Substitutions in a nanobody against a Ralstonia solanacearum Hpt domain-containing protein

The nanobody covers a helical surface of an Hpt domain-containing protein from Ralstonia solanacearum, where nonpolar side chains lie among arginines and other polar residues. All structures and outcomes here are computed, and none is measured.

Target sequence: MLTELFGTDPGQWRVLIDLFCDTVWQDLASLEAAIARRAVADIATAVHRIVGSARMFGHAPIGDAACAVERLAHGSDDSGHARPADLQSAVISLRMRIDAFRRQAQRCEWPDAVGSG

Starting nanobody: QVQLVESGGGLVQAGGSLRLSCAASGRISDDYVVGWFRQAPGKEREFVAAISWEDGSTYYADSVKGRFTISRDNAKNTVYLQMNSLKPEDTAVYYCAAIDENDYVINANSENYYWGQGTQVTVSS

A model of the two together, with the target as the first chain:
């Protein structure tokens, strides 16, 4: 929870929200590009960064969607039966959740400094 | 609750075009995504395309990118799927589904979506 990390400093929250949004958006683009190239190591790197960012920020919906992508990308090894369509659907689901969060952050204008709030 | 009715399916030759409609009765709130899935005979249902009701953001399966376009008309409470450059592999029953924003998990077998009854698209060689 952002409140637990930073208390009630809305200016700090806004910087962190913007940083989180930009970071996961960039890593999502990297993930999609890596999938298009079938670059397995790059896929693992990009999705792992999204999982880490979501856990640090405390955003469970993005974190859960990213973990699903990670499992499917990893499971294509020995558990061996993740269909390409399942990985694609999980990535689309992740993008939908990132898009939804970005819309909320822009529309709701998270509480800023104490004076606005 | 939402009831969805698909229309516009039919027989078309390869390379041709078809436009599917998904008319919703009842309210669609901004927190829904409306999408299309398809199921070929003997195959599992698969995701095709979706559009966010709030801002019109679109999402496509790789197999249809560049050939299919999803759009919406909020005044008519309707979603469209324009299908161009059709291939025999696009032959399937096409289903419209409404997906709650809080359940943004693309799952072709979801019992939590509102599903239409489907419309047949057949692409001949």
């Amino acid at each position: 929870m952002l409140t637990e990390l930073f208390g009630t400093d809305p200016g700090q929250w806004r910087v962190l929200i913007d940083l989180f949004c930009d970071t996961v958006w960039q890593d999502l683009a990297s993930l999609e590009a890596a999938i298009a190239r079938r670059a397995v190591a790059d896929i693992a790197t990009a999705v792992h960064r999204i999982v880490g960012s979501a856990r640090m920020f405390g955003h469970a919906p993005i974190g859960d969607a990213a973990c699903a992508v990670e499992r499917l990308a990893h499971g294509s090894d020995d558990s061996g039966h993740a269909r390409p369509a399942d990985l694609q659907s999980a990535v689309i689901s992740l993008r939908m959740r990132i898009d939804a969060f970005r819309r909320q952050a822009q529309r709701c204008e998270w509480p800023d400094a104490v004076g606005s709030g | 609750q939402v009831q969805l009715v698909e229309s516009g399916g039919g027989l078309v030759q390869a390379g041709g075009s078809l436009r599917l409609s998904c008319a919703a009765s009842g309210r669609i709130s901004d927190d829904y995504v409306v999408g299309w899935f398809r199921q070929a005979p003997g195959k599992e249902r698969e995701f095709v395309a979706a559009i966010s009701w709030e801002d019109g953001s679109t999402y496509y399966a790789d197999s249809v990118k560049g050939r299919f376009t999803i759009s919406r008309d909020n005044a008519k409470n309707t979603v469209y799927l324009q299908m161009n450059s059709l291939k025999p592999e696009d032959t399937a029953v096409y289903y419209c589904a409404a997906i709650d924003e809080n359940d943004y998990v693309i799952n072709a077998n979801s019992e939590n979506y509102y599903w239409g009854q489907g419309t047949q698209v057949t692409v001949s060689s």

Numbering is sequential along each chain, without an antibody scheme, and every substitution is in the binder. At the start, binder F47 in the framework, Y59 in CDR2, and Y104 and I106 in CDR3 together cover target I92, M96 and A100. On one side, binder E54 pairs with target R103 and R107, and binder D55 with R103. On the other, binder D62 meets target Q88.

The first step changes S to Y at position 57, Y to T at position 104 and N to S at position 112. Our calculations indicate that this strongly disfavors complex formation, and no reliable pose emerges. Binder Y104 had rested on target M96, R97 and A100, while S57 grazed target R103. Lost coverage or added bulk could be responsible.

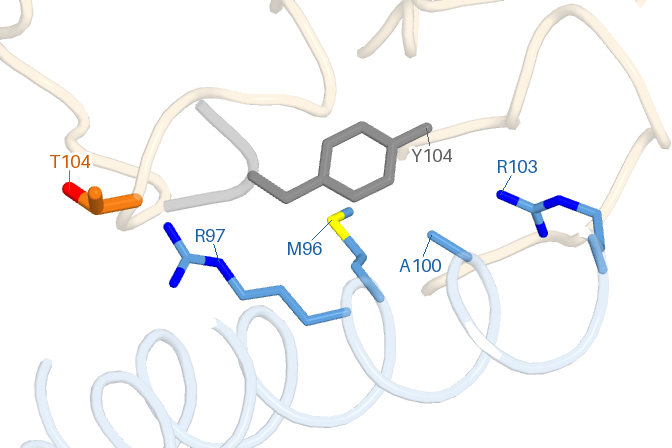
Y to T at position 104, overlaid on the earlier pose, with the old side chain gray, the new one orange and target M96, R97 and A100 blue. In every panel, a dashed line is a polar contact in that particular model; the text goes by what most predictions agree on, which may be fewer bonds.

With D to E at position 55, T to Y at position 58 and Y to I at position 59, predicted association seems to deteriorate sharply. The variant cannot be placed with confidence. Binder Y59 had lain across target I92, R95 and M96 and hydrogen-bonded to target D99, a bond that an isoleucine side chain cannot make.

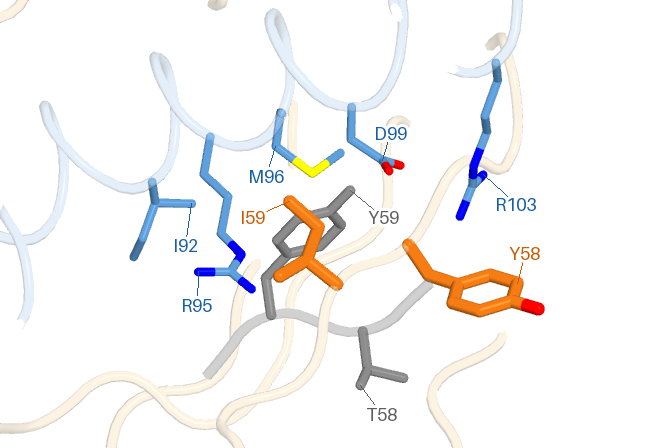
Y to I at position 59 and T to Y at position 58, with target R95, M96 and D99.

For Y to G at position 104, V to T at position 105 and I to V at position 106, the takeaway is that predicted binding deteriorates. Glycine gives up the tyrosine's packing on target M96, R97 and A100. Binder V106 keeps the backbone hydrogen bond to target S93 but no longer reaches S89 or I92, so the slimmer CDR3 appears to cover less of the helix.

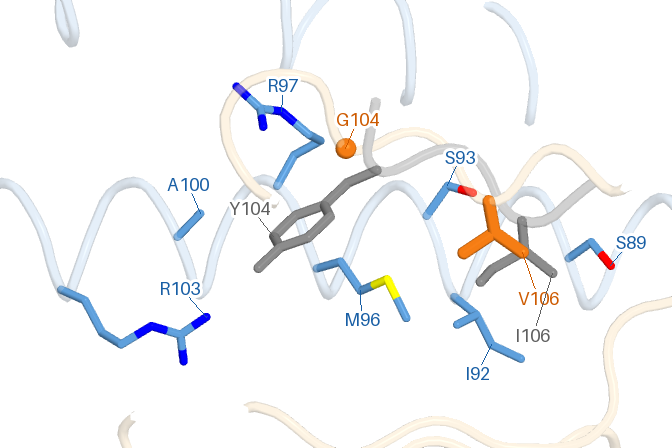
I to V at position 106 and Y to G at position 104, with target I92, S93 and M96.

A variant with S to Y at position 52, Y to H at position 59 and V to M at position 105 is predicted to perform far worse than the best design so far, still the starting one. Its pose is uncertain. Histidine may fall short of target D99, and a ring at position 52 may crowd target R103.

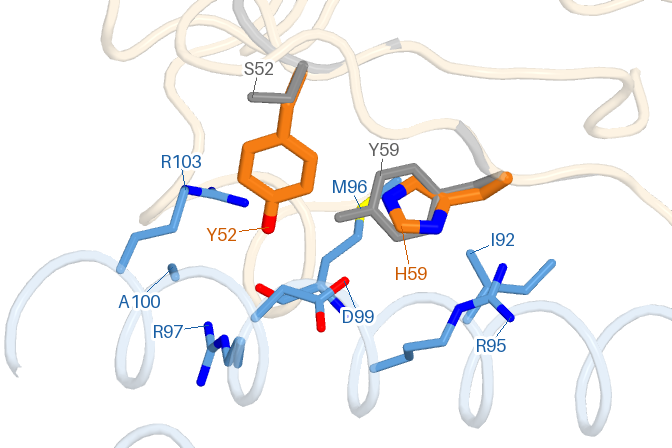
Y to H at position 59 and S to Y at position 52, overlaid near target M96, D99 and R103.

Our calculations indicate that A to P at position 50, Y to K at position 104 and V to I at position 105 strongly disfavor binding, leaving no dependable pose. Proline may distort the strand entering CDR2, and lysine would bring positive charge near target R97.

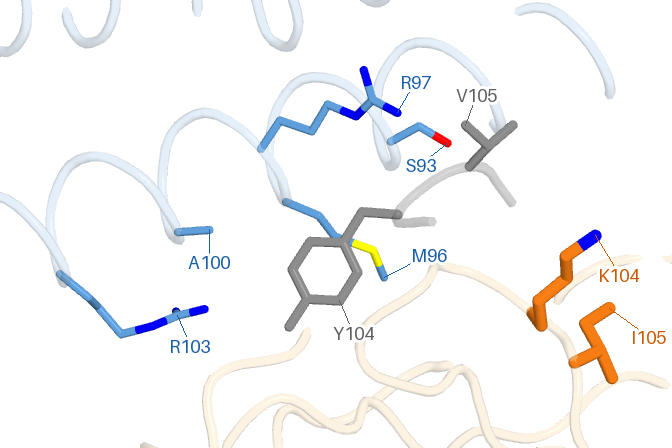
Y to K at position 104 and V to I at position 105, overlaid near target S93, M96 and R97.

With V to Y at position 33, Y to G at position 104 and I to V at position 106, modelled association seems to improve, and all three are carried forward. In CDR1, V33 only brushed target M96, whereas Y33 packs against M96 and R103 and hydrogen-bonds to both, to M96 through its backbone. The ring plausibly replaces coverage lost at position 104. The third step shared both CDR3 substitutions but also altered position 105, so the tyrosine's effect is not isolated.

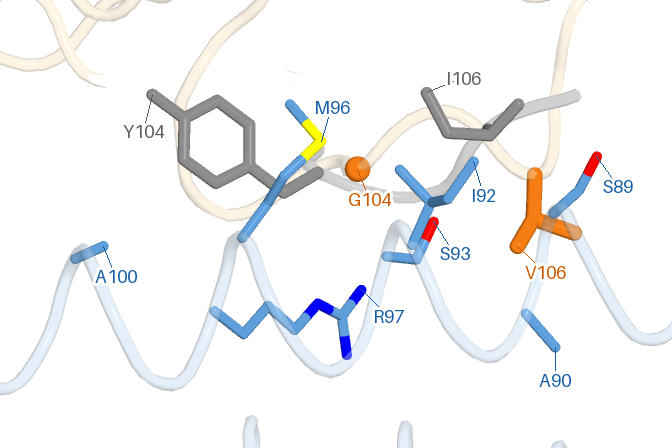
I to V at position 106 and Y to G at position 104, with target S89, S93 and M96.

The next step changes Y to V at position 33, S to T at position 57 and V to T at position 105, and predicted binding deteriorates. Valine touches target M96 but lacks the tyrosine's hydrogen bonds, and binder T105 loses a backbone bond to target S93. Gains that include a hydrogen bond from binder T57 to target R103 apparently do not compensate.

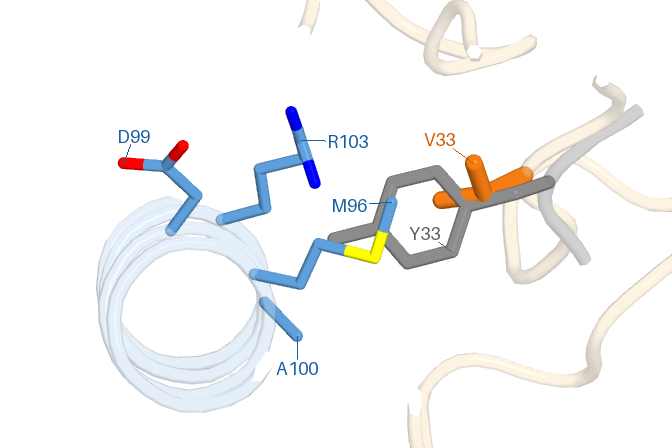
Y to V at position 33, with target M96 and R103.

The variant with D to Y at position 55, Y to I at position 59 and N to Y at position 102 is expected to perform far worse than the best design so far. No trustworthy pose results. The substitutions remove both the charge that paired with target R103 and the hydroxyl that reached target D99.

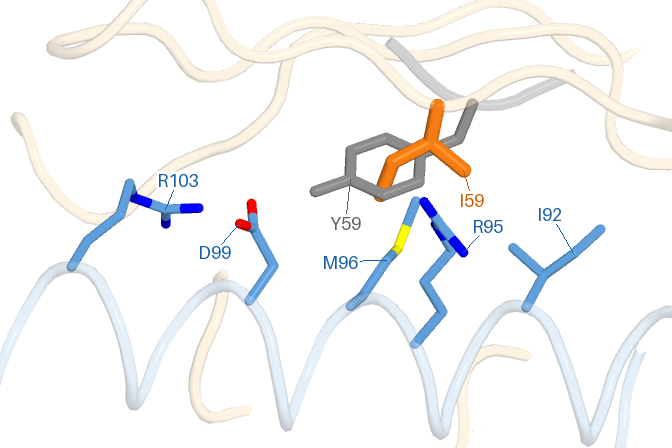
Y to I at position 59, with target R95, M96 and D99.

Our calculations indicate that Y to A at position 33, S to A at position 52 and V to I at position 105 are together roughly neutral, and they are not kept. Alanine loses the tyrosine's contacts, while binder I105 spreads across target S89, I92 and M96. Added nonpolar packing may offset the loss, suggesting that Y33 is not indispensable.

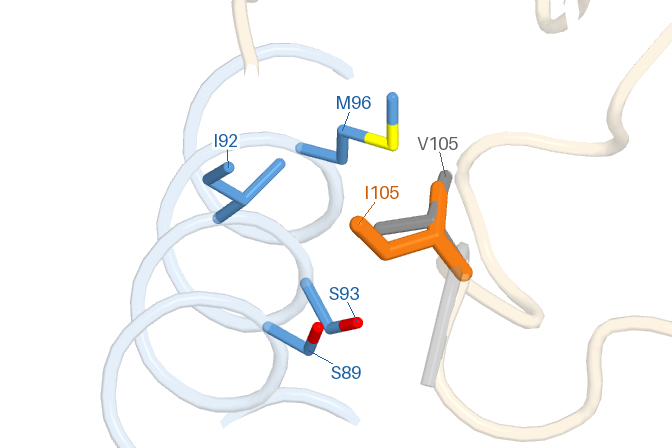
V to I at position 105, with target S89, I92, S93 and M96.

With Y to G at position 33, Y to G at position 59 and E to D at position 101, computed association seems to deteriorate greatly, and the pose is unresolved. Both rings that lay on target M96 disappear, and the acid that paired with target R103 is shortened.

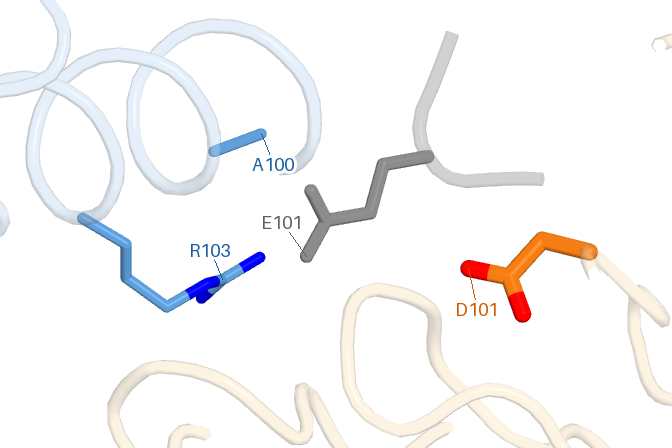
E to D at position 101, overlaid near target A100 and R103.

For S to G at position 52, E to I at position 54 and T to H at position 58, the result is weaker predicted binding. Binder E54 had formed salt bridges with target R103 and R107, whereas none of the new residues makes a lasting contact. An acid probably suits this positively charged end of the site better than a hydrocarbon.

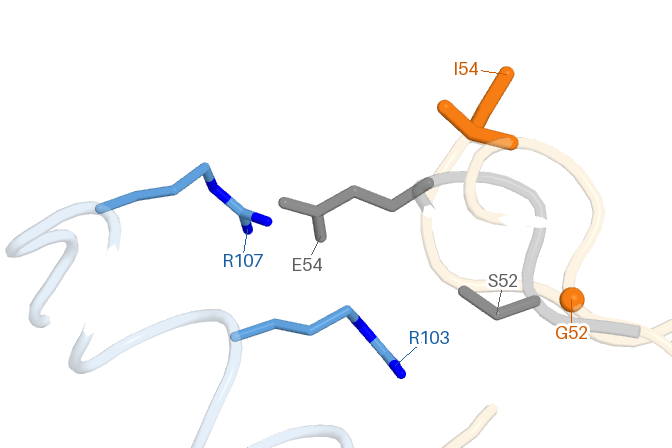
E to I at position 54 and S to G at position 52, with target R103 and R107.

A variant carrying S to R at position 52, D to S at position 55 and Y to D at position 59 is predicted to perform far worse than the best design so far. It finds no convincing placement. Repulsion is a possible cause, since the new arginine would sit near target R103 and the new aspartate near target D99.

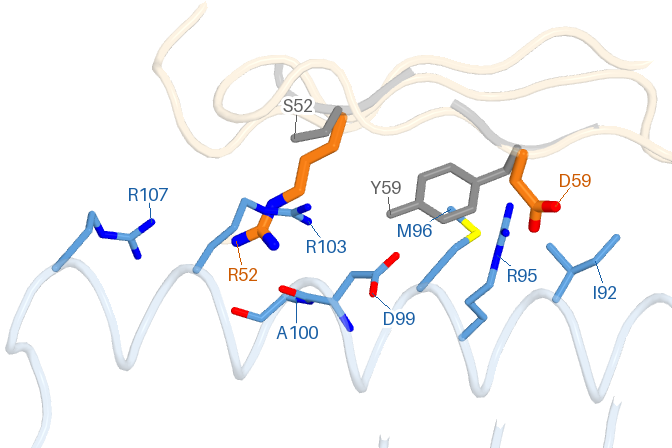
Y to D at position 59 and S to R at position 52, overlaid near target D99 and R103.

Our calculations indicate that Y to W at position 33, D to E at position 55 and Y to R at position 59 strongly disfavor complex formation. Without a reliable pose, the cause is unclear. Arginine could in principle pair with target D99, but it lacks the ring that lay against target R95 and M96.

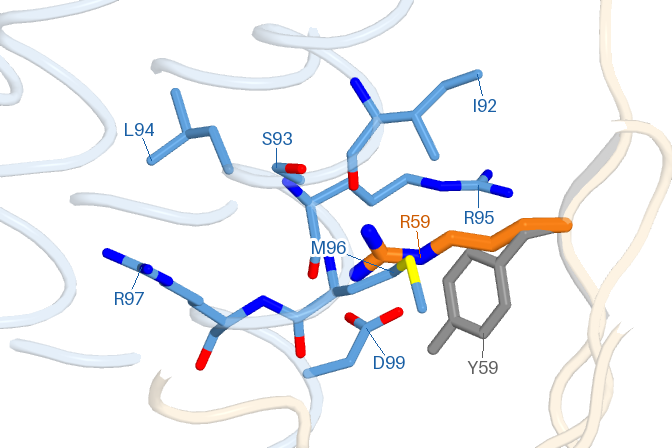
Y to R at position 59, overlaid near target R95, M96 and D99.

With D to K at position 55, Y to N at position 59 and N to Y at position 102, predicted association seems to deteriorate severely, again without a settled pose. Lysine reverses the charge facing target R103, and asparagine is probably too short to reproduce the contacts of binder Y59.

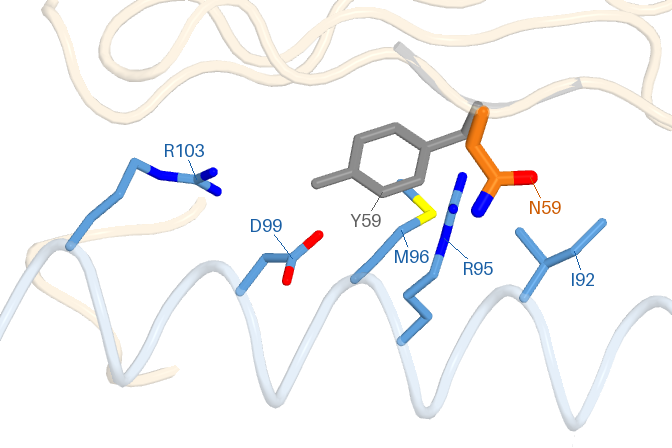
Y to N at position 59, overlaid near target R95, M96 and D99.

For S to A at position 52, I to W at position 99 and V to T at position 105, the takeaway is that predicted binding improves, and all three are kept. Binder I99 had no consistent contact, whereas W99 rests on target M96. Binder A52 still only grazes target R103, and T105 lies against target S93 but gives up the backbone bond there and the contact with M96. A broad aromatic ring against methionine is a plausible source of the gain, although it is not tested alone.

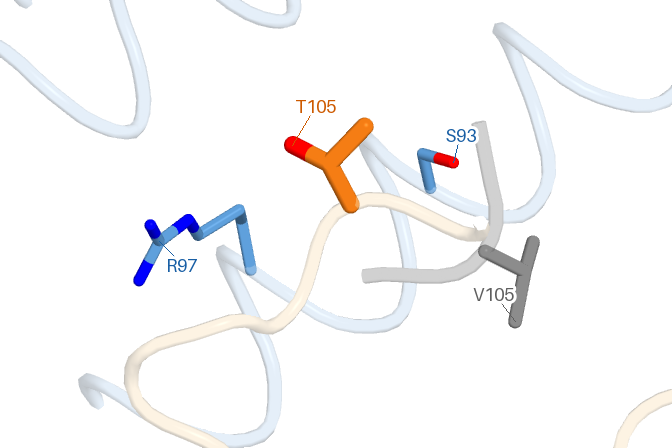
V to T at position 105, with the old binder overlaid on the new pose near target S93 and R97.

The variant with Y to N at position 33, S to R at position 57 and W to D at position 99 is computed to perform far worse than the best design so far. The binder shifts, its N33 keeps only the contact with target M96, and position 99 disengages. Binder R57 gains a salt bridge to target D99, which apparently cannot make up for the missing rings.

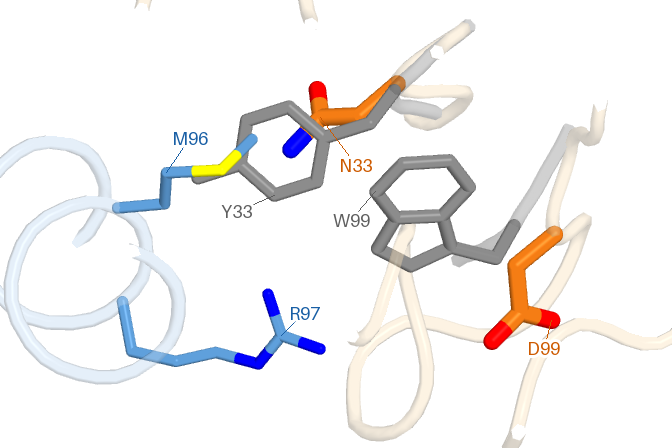
Y to N at position 33 and W to D at position 99, overlaid near target M96 and R97.

Our calculations indicate that Y to A at position 33, E to D at position 101 and G to T at position 104 strongly disfavor complex formation. The pose moves, and binder A33 scarcely meets target M96. Binder E101 had paired with target R103 and R107 and hydrogen-bonded to target Q104. Aspartate makes none of these bonds, perhaps because it is shorter.

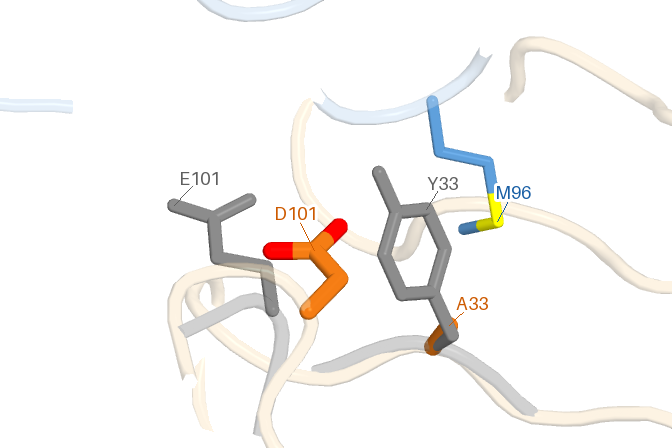
E to D at position 101 and Y to A at position 33, overlaid near target M96.

The best design overall comes from the fifteenth step. It differs from the start by Y33, A52, W99, G104, T105 and V106 and is predicted to bind better, with moderate confidence in the modelled interface.

Final sequence: QVQLVESGGGLVQAGGSLRLSCAASGRISDDYYVGWFRQAPGKEREFVAAIAWEDGSTYYADSVKGRFTISRDNAKNTVYLQMNSLKPEDTAVYYCAAWDENDGTVNANSENYYWGQGTQVTVSS

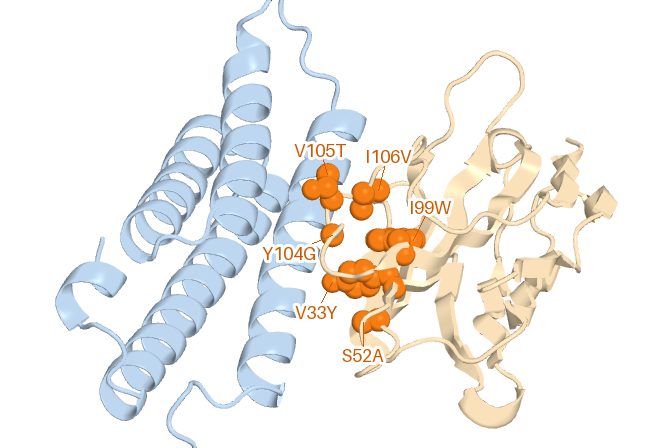
The final complex, with the target pale blue, the binder pale orange and side chains that differ from the start as orange spheres.

The predictions favor aromatic side chains around target M96, supplied by binder Y33, F47, Y59 and W99. Y59 combines packing with a hydrogen bond to target D99, and every variant replacing it fares far worse, although each carries other substitutions too. Y33 appears useful, but its loss is tolerated in one variant with wider packing from position 105. Toward target R103 and R107, the predictions favor acids at binder positions 54, 55 and 101, with the reach of glutamate at 101. The case for D55 is less direct because it never changes without Y59. Binder D62 and V106 hold the other end through hydrogen bonds to target Q88 and S93, and glycine is acceptable at position 104 in these designs. The predictions argue against stripping several rings from around target M96, removing the acids that face the arginines, or placing positive charge beside target R103.